# Designing a minibinder for a PrcB-like protein

The target, the protease stability complex PrcB-like protein of Actinoplanes xinjiangensis: MPLVAISPVDSSAIMPGLFLLRTPDEWATQWRRLNYGREPKPELPPVDWDEEVVLFFLLGCRPTTGYRVSIEEVEVLDGELVARVTERRPGDGPTGQALTVPAHAVAIPAADARDSLLLILRVVTDD

The starting minibinder, 69 residues long: VIEAKNLLELIEYLLKEVENDDGKEYDDEVEDPENYYTYRIIFARKLGENEYEIILKVRFRRKRRRRRR

Here is the predicted structure of the unmutated complex.
């Protein structure tokens, strides 16, 4: 599930968070928010909702390019859904001066869905 | 005690908290009122000069439906 951040028209409309999306309407809502004002409009990535749900990490609005978020691993350990996520931040190198909203989505088996998740988040700054 | 209102603010708060302190365990929750999610903070620590680790328990929704149908 590839997602590329775009500059939002109104950054206050972009809610940071980790979301577990169980229905097409939930996914379409988040997709529309992420891509607000974008031309051409990106098509909603297809999901097999009979078999999958979407884990979606929305990092929040950032002042420059160079911020990234990646869901590195999702697994069930001892009955608990565990996600390992990395946020990478730009270092001292040159960046583009544009508002960005880094995000990443992955499909996971619907059977792995839980009401809660253990998030292990690494925050790493580039050199 | 924690004033963050969303995940972004919570991350920034925790990074500042552990900048000069080697790892902290917490017993606090932060609510995101727009999505009705909660983030319970388990652990945060500085791993190195440019690296941090934050462990949260995320509850996606508060529901009172515990019975099987």
């Amino acid at each position: 599930m590839p997602l590329v951040a775009i500059s939002p028209v109104d950054s206050s409309a972009i809610m940071p968070g980790l979301f577990l999306l169980r229905t097409p309407d939930e996914w379409a809502t988040q997709w529309r928010r992420l891509n607000y004002g974008r031309e051409p409009k990106p098509e909603l990535p297809p999901v097999d909702w009979d078999e999958e749900v979407v884990l979606f990490f929305l990092l929040g609005c950032r002042p420059t390019t160079g911020y990234r978020v990646s869901i590195e691993e999702v697994e069930v350990l001892d009955g608990e859904l565990v996600a390992r996520v990395t946020e990478r931040r730009p270092g001292d190198g040159p960046t583009g001066q544009a508002l960005t909203v880094p995000a990443h989505a992955v499909a996971i088996p619907a059977a792995d869905a839980r009401d809660s998740l253990l998030l292990i988040l690494r925050v790493v700054t580039d050199d | 005690v924690i004033e963050a209102k969303n995940l972004l603010e919570l991350i920034e708060y925790l990074l500042k908290e552990v900048e000069n302190d080697d790892g902290k365990e917490y017993d606090d929750e932060v609510e995101d009122p727009e999505n009705y999610y909660t983030y319970r903070i388990i652990f945060a620590r500085k791993l190195g000069e440019n690296e941090y680790e934050i462990i949260l328990k995320v509850r996606f929704r508060r529901k009172r439906r515990r019975r099987r149908r």

The site centres on an exposed target strand. Binder residues 50 to 60, mostly its third strand, pair with target D115 to T125 through backbone hydrogen bonds. The binder's first helix covers target F57, L121 and V123, while its second strand and a nearby loop meet target M15 to F19.

Every structure and outcome here is computed, and none is measured. Each candidate is compared with the parent sequence, meaning the best design so far.

## The paired strand and the helix beside it

Is N50→K better, worse or the same as the parent sequence for binding the target? About the same, by prediction. Both loop residues touch target T125 and share a backbone hydrogen bond with it. Lysine adds a salt bridge to target D127, but such pairs often bring little where water competes for the charges. The parent keeps N50.

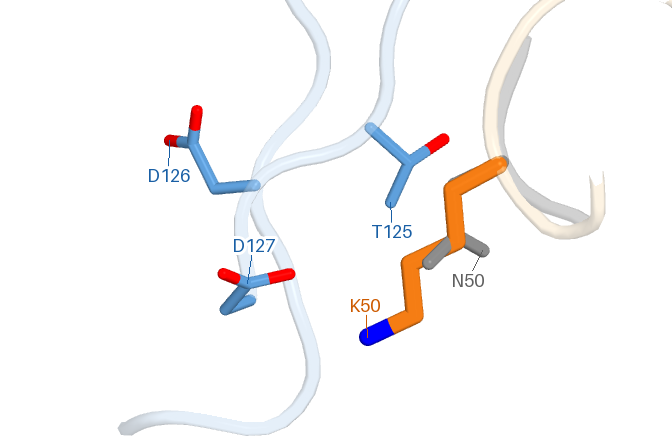
N50→K beside target T125, D126 and D127, with the old side chain gray, the new one orange and target residues blue. Here and below, any dashes link polar atoms that lie close in one sampled model; the discussion ignores those that don't recur across predictions.

Is a candidate with L7→Q, I55→V and F60→T a stronger or weaker binder? Neither: it is modelled on par with the parent, which stays. Binder Q7 still meets target G17 and F57 and adds a hydrogen bond to the target L18 backbone, while V55 retains target L118 and I120. T60 keeps the backbone bond to target D115 but gives up the ring's packing around target F19, L20 and L117. Binder I54 also loses packing against target L121. Gains and losses may cancel, or each may be small.

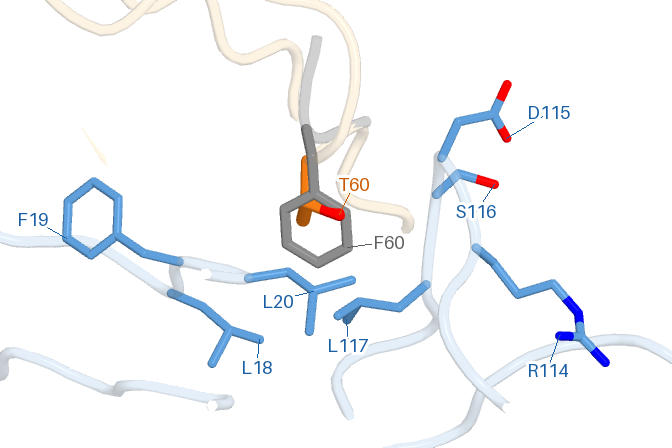
F60→T with target L18 to L20 and R114 to L117.

Does L8→D enhance binding? No, predicted binding is essentially unaltered, and L8 stays. This helix position keeps target P16, leaves target G60 and forms a salt bridge with target R62. Binder E12 loses its own bridge to that arginine, so the mutation seems merely to exchange one acidic partner for another.

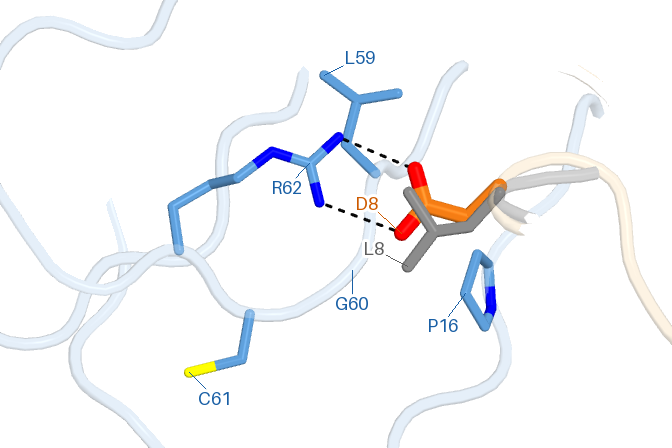
L8→D near target P16 and L59 to R62.

Might L15→I be expected to bind more poorly? No, predicted binding is similar, and the parent is retained. Either isomer rests against target V123 from the helix, which suggests some tolerance of shape, although binder I54 loses its packing with target L121.

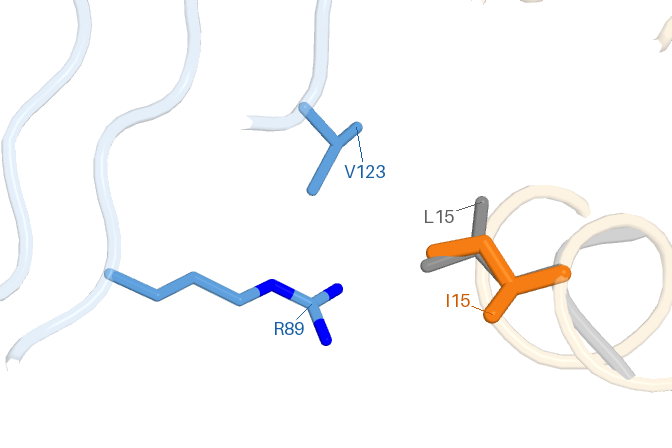
L15→I with target R89 and V123.

Where does the combination E34→M, I55→F and F60→W belong: stronger binder, weaker binder or no change? No change is predicted, and it is set aside. Binder M34 still touches target M15, while F55 keeps target I120 but loses L118. W60 trades target F19 for L18 and L55 and hydrogen bonds to the L18 backbone. Together, these larger hydrophobic groups rearrange contacts without evident benefit.

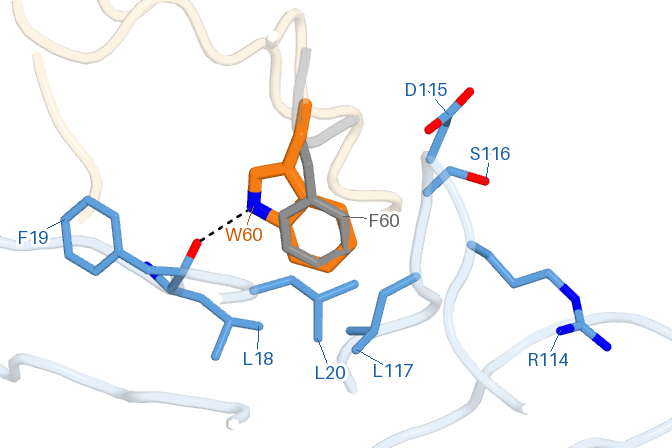
F60→W among target L18 to L20 and R114 to L117.

How does L56→V rate as a change to binding? Most likely neutral, according to the prediction, so L56 remains. The shorter side chain no longer lies against target L119, but the backbone hydrogen bond survives. Strand pairing may matter more here than side-chain reach.

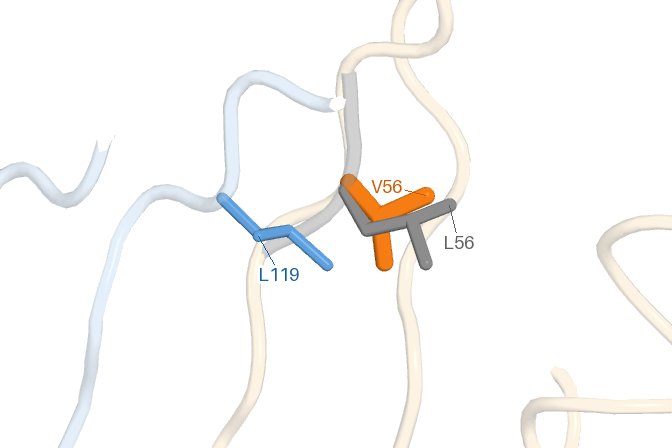
L56→V opposite target L119.

## Around target L18 and F57

Is Y37→N better, worse or the same for binding? Better, by prediction, and this candidate becomes the parent sequence. On the binder's second strand, tyrosine leans against target L18 and F19. Asparagine instead hydrogen bonds to the L18 backbone, and binder F60 gains contact with that leucine. A small amide plausibly suits this spot because it satisfies an exposed backbone group while leaving room for neighbouring side chains.

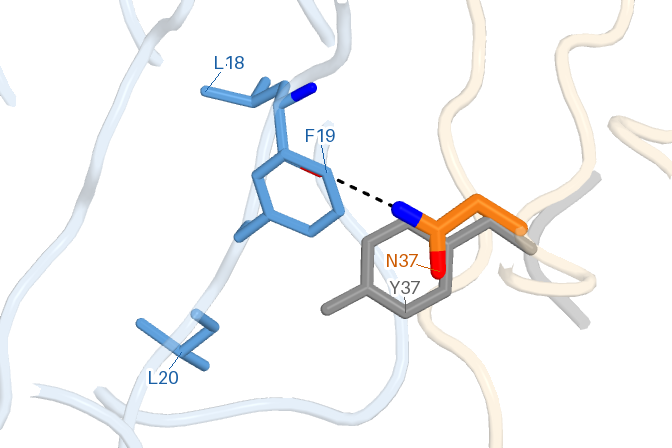
Y37→N beside target L18, F19 and L20.

Is I11→F a stronger or weaker binder than this new parent? Weaker, as modelled, so I11 is kept. Isoleucine reaches from the helix to target L121. Phenylalanine also reaches target F57, and binder V58 gains target L18. The added contacts do not explain the decline, though a rigid ring may be too bulky for the space under the helix.

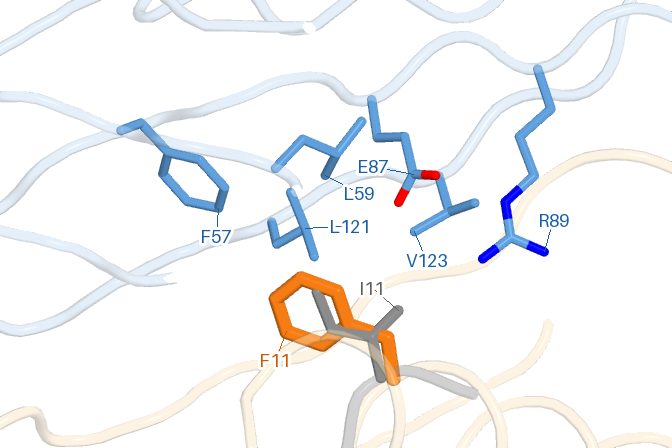
I11→F with target F57, L59, E87, R89, L121 and V123.

Does N35→T enhance binding? No, computed binding is about the same, and the mutation is not adopted. In the parent, this loop asparagine touches target F19. Threonine holds that contact and adds target M15, apparently too modest an addition to matter.

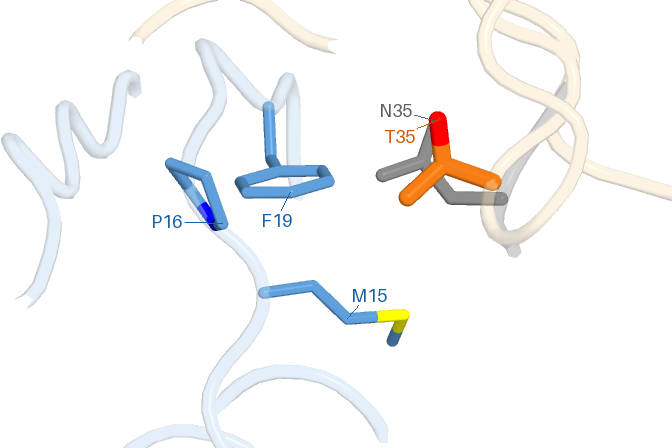
N35→T near target M15, P16 and F19.

## The polar rim

Might R59→W be expected to bind more poorly? Yes, poorer binding is expected, and R59 stays. Arginine, at the end of the binder's third strand, only grazes target D115 and S116, whereas tryptophan settles against S116. That closer contact does not account for the loss. Possibly a flexible positive side chain suits an edge near acidic D115 better than a hydrophobic one does.

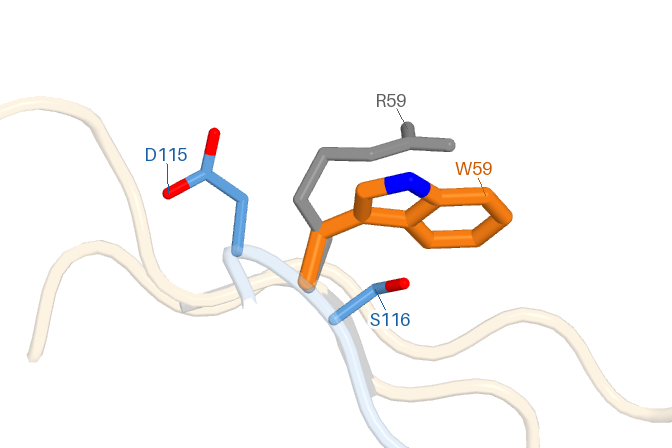
R59→W beside target D115 and S116.

Do E34→D, N35→T and N50→K together count as stronger, weaker or no change? No change is predicted, so the parent stands. Binder D34 keeps target M15, and T35 touches both M15 and F19. K50 replaces a hydrogen bond to target D127 with a salt bridge. The result agrees with the neutral outcomes of N35→T and N50→K alone.

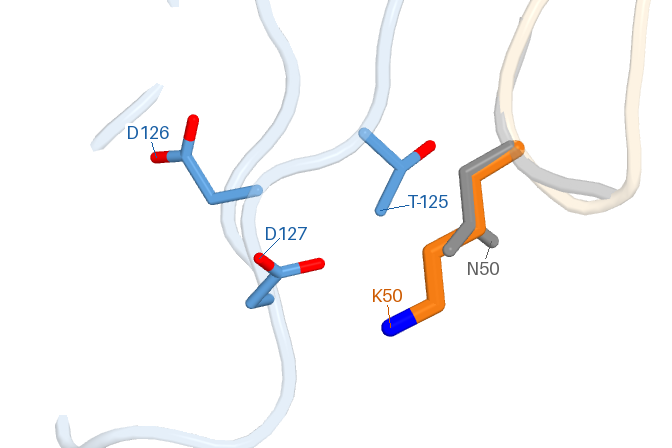
N50→K with target T125 to D127.

How does D32→M rate as a change to binding? Most likely harmful, by prediction, and it is dropped. Aspartate on the binder's first strand just brushes target P16, and methionine makes no lasting target contact. The interface offers little explanation, so the lost charge may matter within the binder itself.

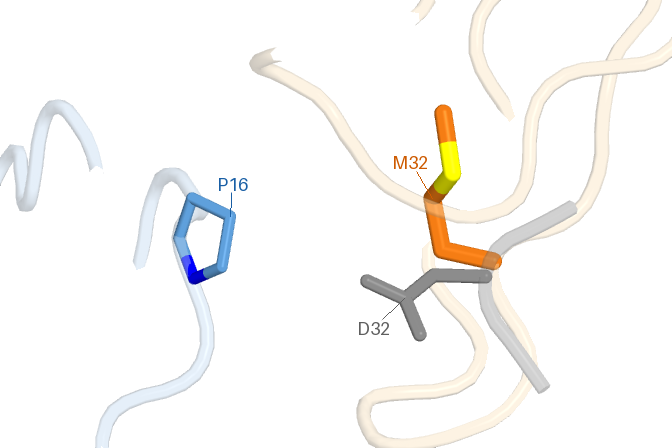
D32→M and target P16.

Is E12→Q better, worse or the same for binding? The same, as computed, and E12 remains. Glutamate on the helix forms salt bridges with target R62 and R89, while neutral glutamine scarcely reaches R62. These bridges appear to contribute little overall, perhaps because pairing the charges costs them favorable contact with water.

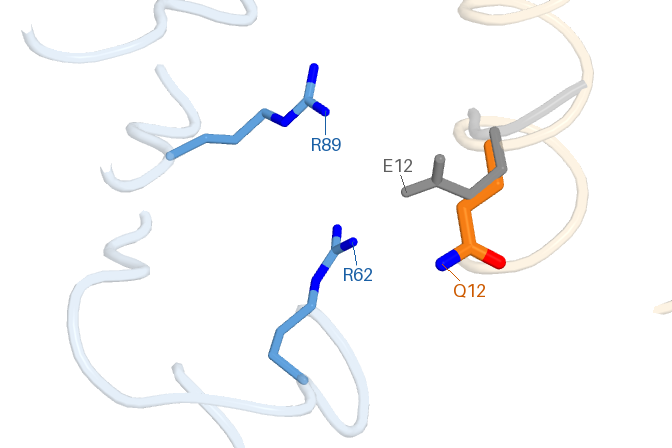
E12→Q facing target R62 and R89.

## The ends of the paired strand

Is F60→L a stronger or weaker binder? Neither: predicted binding is level with the parent, which keeps F60. Leucine preserves the backbone bond to target D115 and contacts with target L18, L20 and L117, while losing F19 and S116. Binder V58 gains contact with target L18 and L117, which may compensate. An aromatic ring seems optional here.

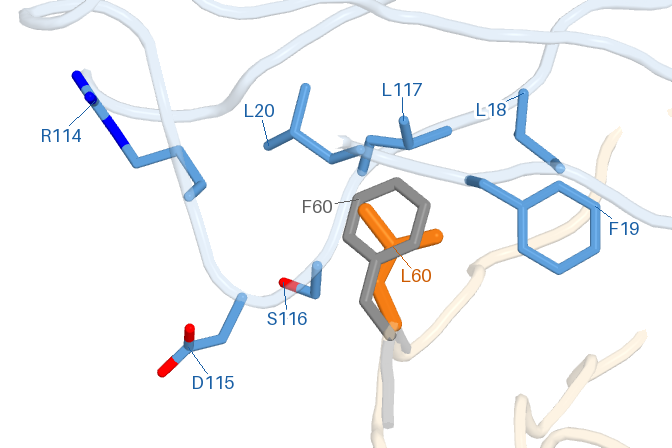
F60→L among target L18 to L20 and R114 to L117.

Does Y52→W enhance binding? No, modelled binding is unaltered, and Y52 stays. Both residues make the backbone hydrogen bond to target V123. The larger ring also presses against that valine, but binder E51 loses contact with target V124, possibly offsetting the gain.

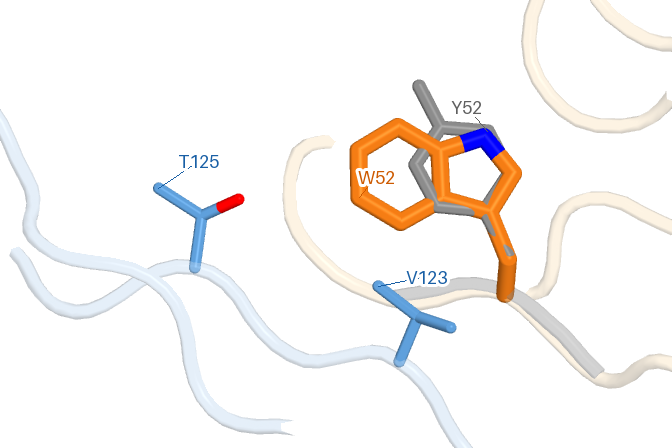
Y52→W beside target V123 and T125.

## Binder loops and the surface around target P16

Might a candidate with D22→P, E34→D and R64→G bind more poorly? No, it is predicted to bind better, and all three mutations enter the parent sequence. Binder loop positions 22 and 64 have no persistent target contact before or after, and shortening residue 34 leaves it only skimming target M15. The contacts therefore do not explain the gain. Proline restricts a backbone and glycine frees it, so loop shape may be involved, but no single mutation can take the credit.

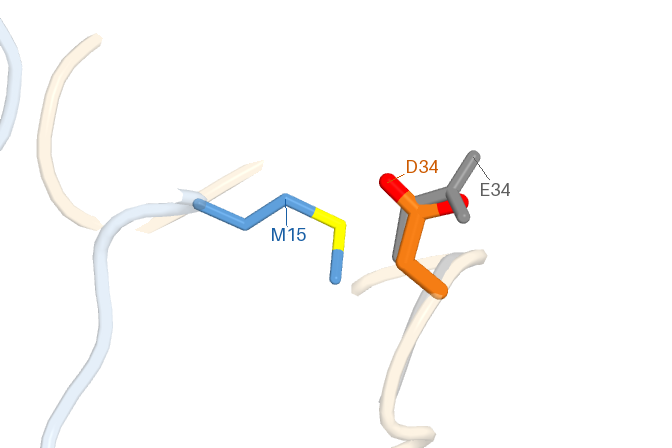
E34→D next to target M15.

Which bin fits L8→V, Y39→L and R59→L together: stronger, weaker or no change? Weaker, by prediction, so none is carried forward. Binder V8 keeps target P16 and adds target L59. Binder L39 loses the tyrosine's faint contact with target G17 and L18, and leucine at binder position 59 remains at the fringe of target D115 and S116. Among the shifts elsewhere, binder F60 loses target L18. Removing the arginine may hurt, as R59→W also suggests, but this combination cannot isolate the cause.

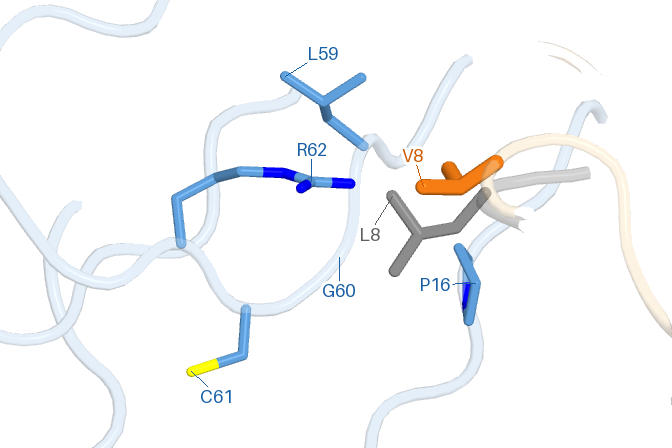
L8→V near target P16 and L59 to R62.

## The whole interface

The best design overall: VIEAKNLLELIEYLLKEVENDPGKEYDDEVEDPDNYNTYRIIFARKLGENEYEIILKVRFRRKGRRRRR

It carries D22→P, E34→D, Y37→N and R64→G. It is predicted to bind far better than the starting design, and its interface is modelled with confidence.

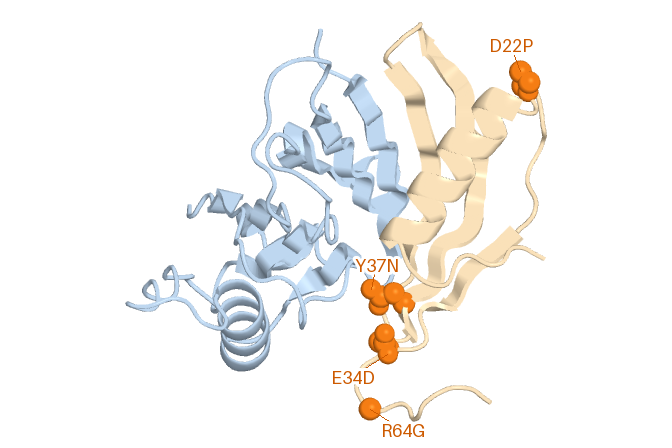
The final complex, with the target pale blue, the binder pale orange and side chains that differ from the start as orange spheres.

The predictions favor a binder that pairs with the target's exposed strand, with the backbones of binder positions 50, 52, 54, 56, 58 and 60 bonded along target T125 to D115. Side chains at binder 50, 52, 55, 56 and 60 tolerate the replacements tried. Alongside, aliphatic residues at binder 7, 11 and 15 cover target F57, L121 and V123, and position 11 prefers isoleucine to the larger phenylalanine.

The clearest gain from a single mutation comes at binder 37, where a small amide can hydrogen bond to the target L18 backbone. Binder P22, D34 and G64 are favored as a set, for reasons the contacts leave open.

The predictions argue against hydrophobic replacements for binder D32 and R59, even though both hardly touch the target. They are largely indifferent to salt bridges with target R62, R89 and D127, and they give no reward for enlarging a side chain simply to add contact.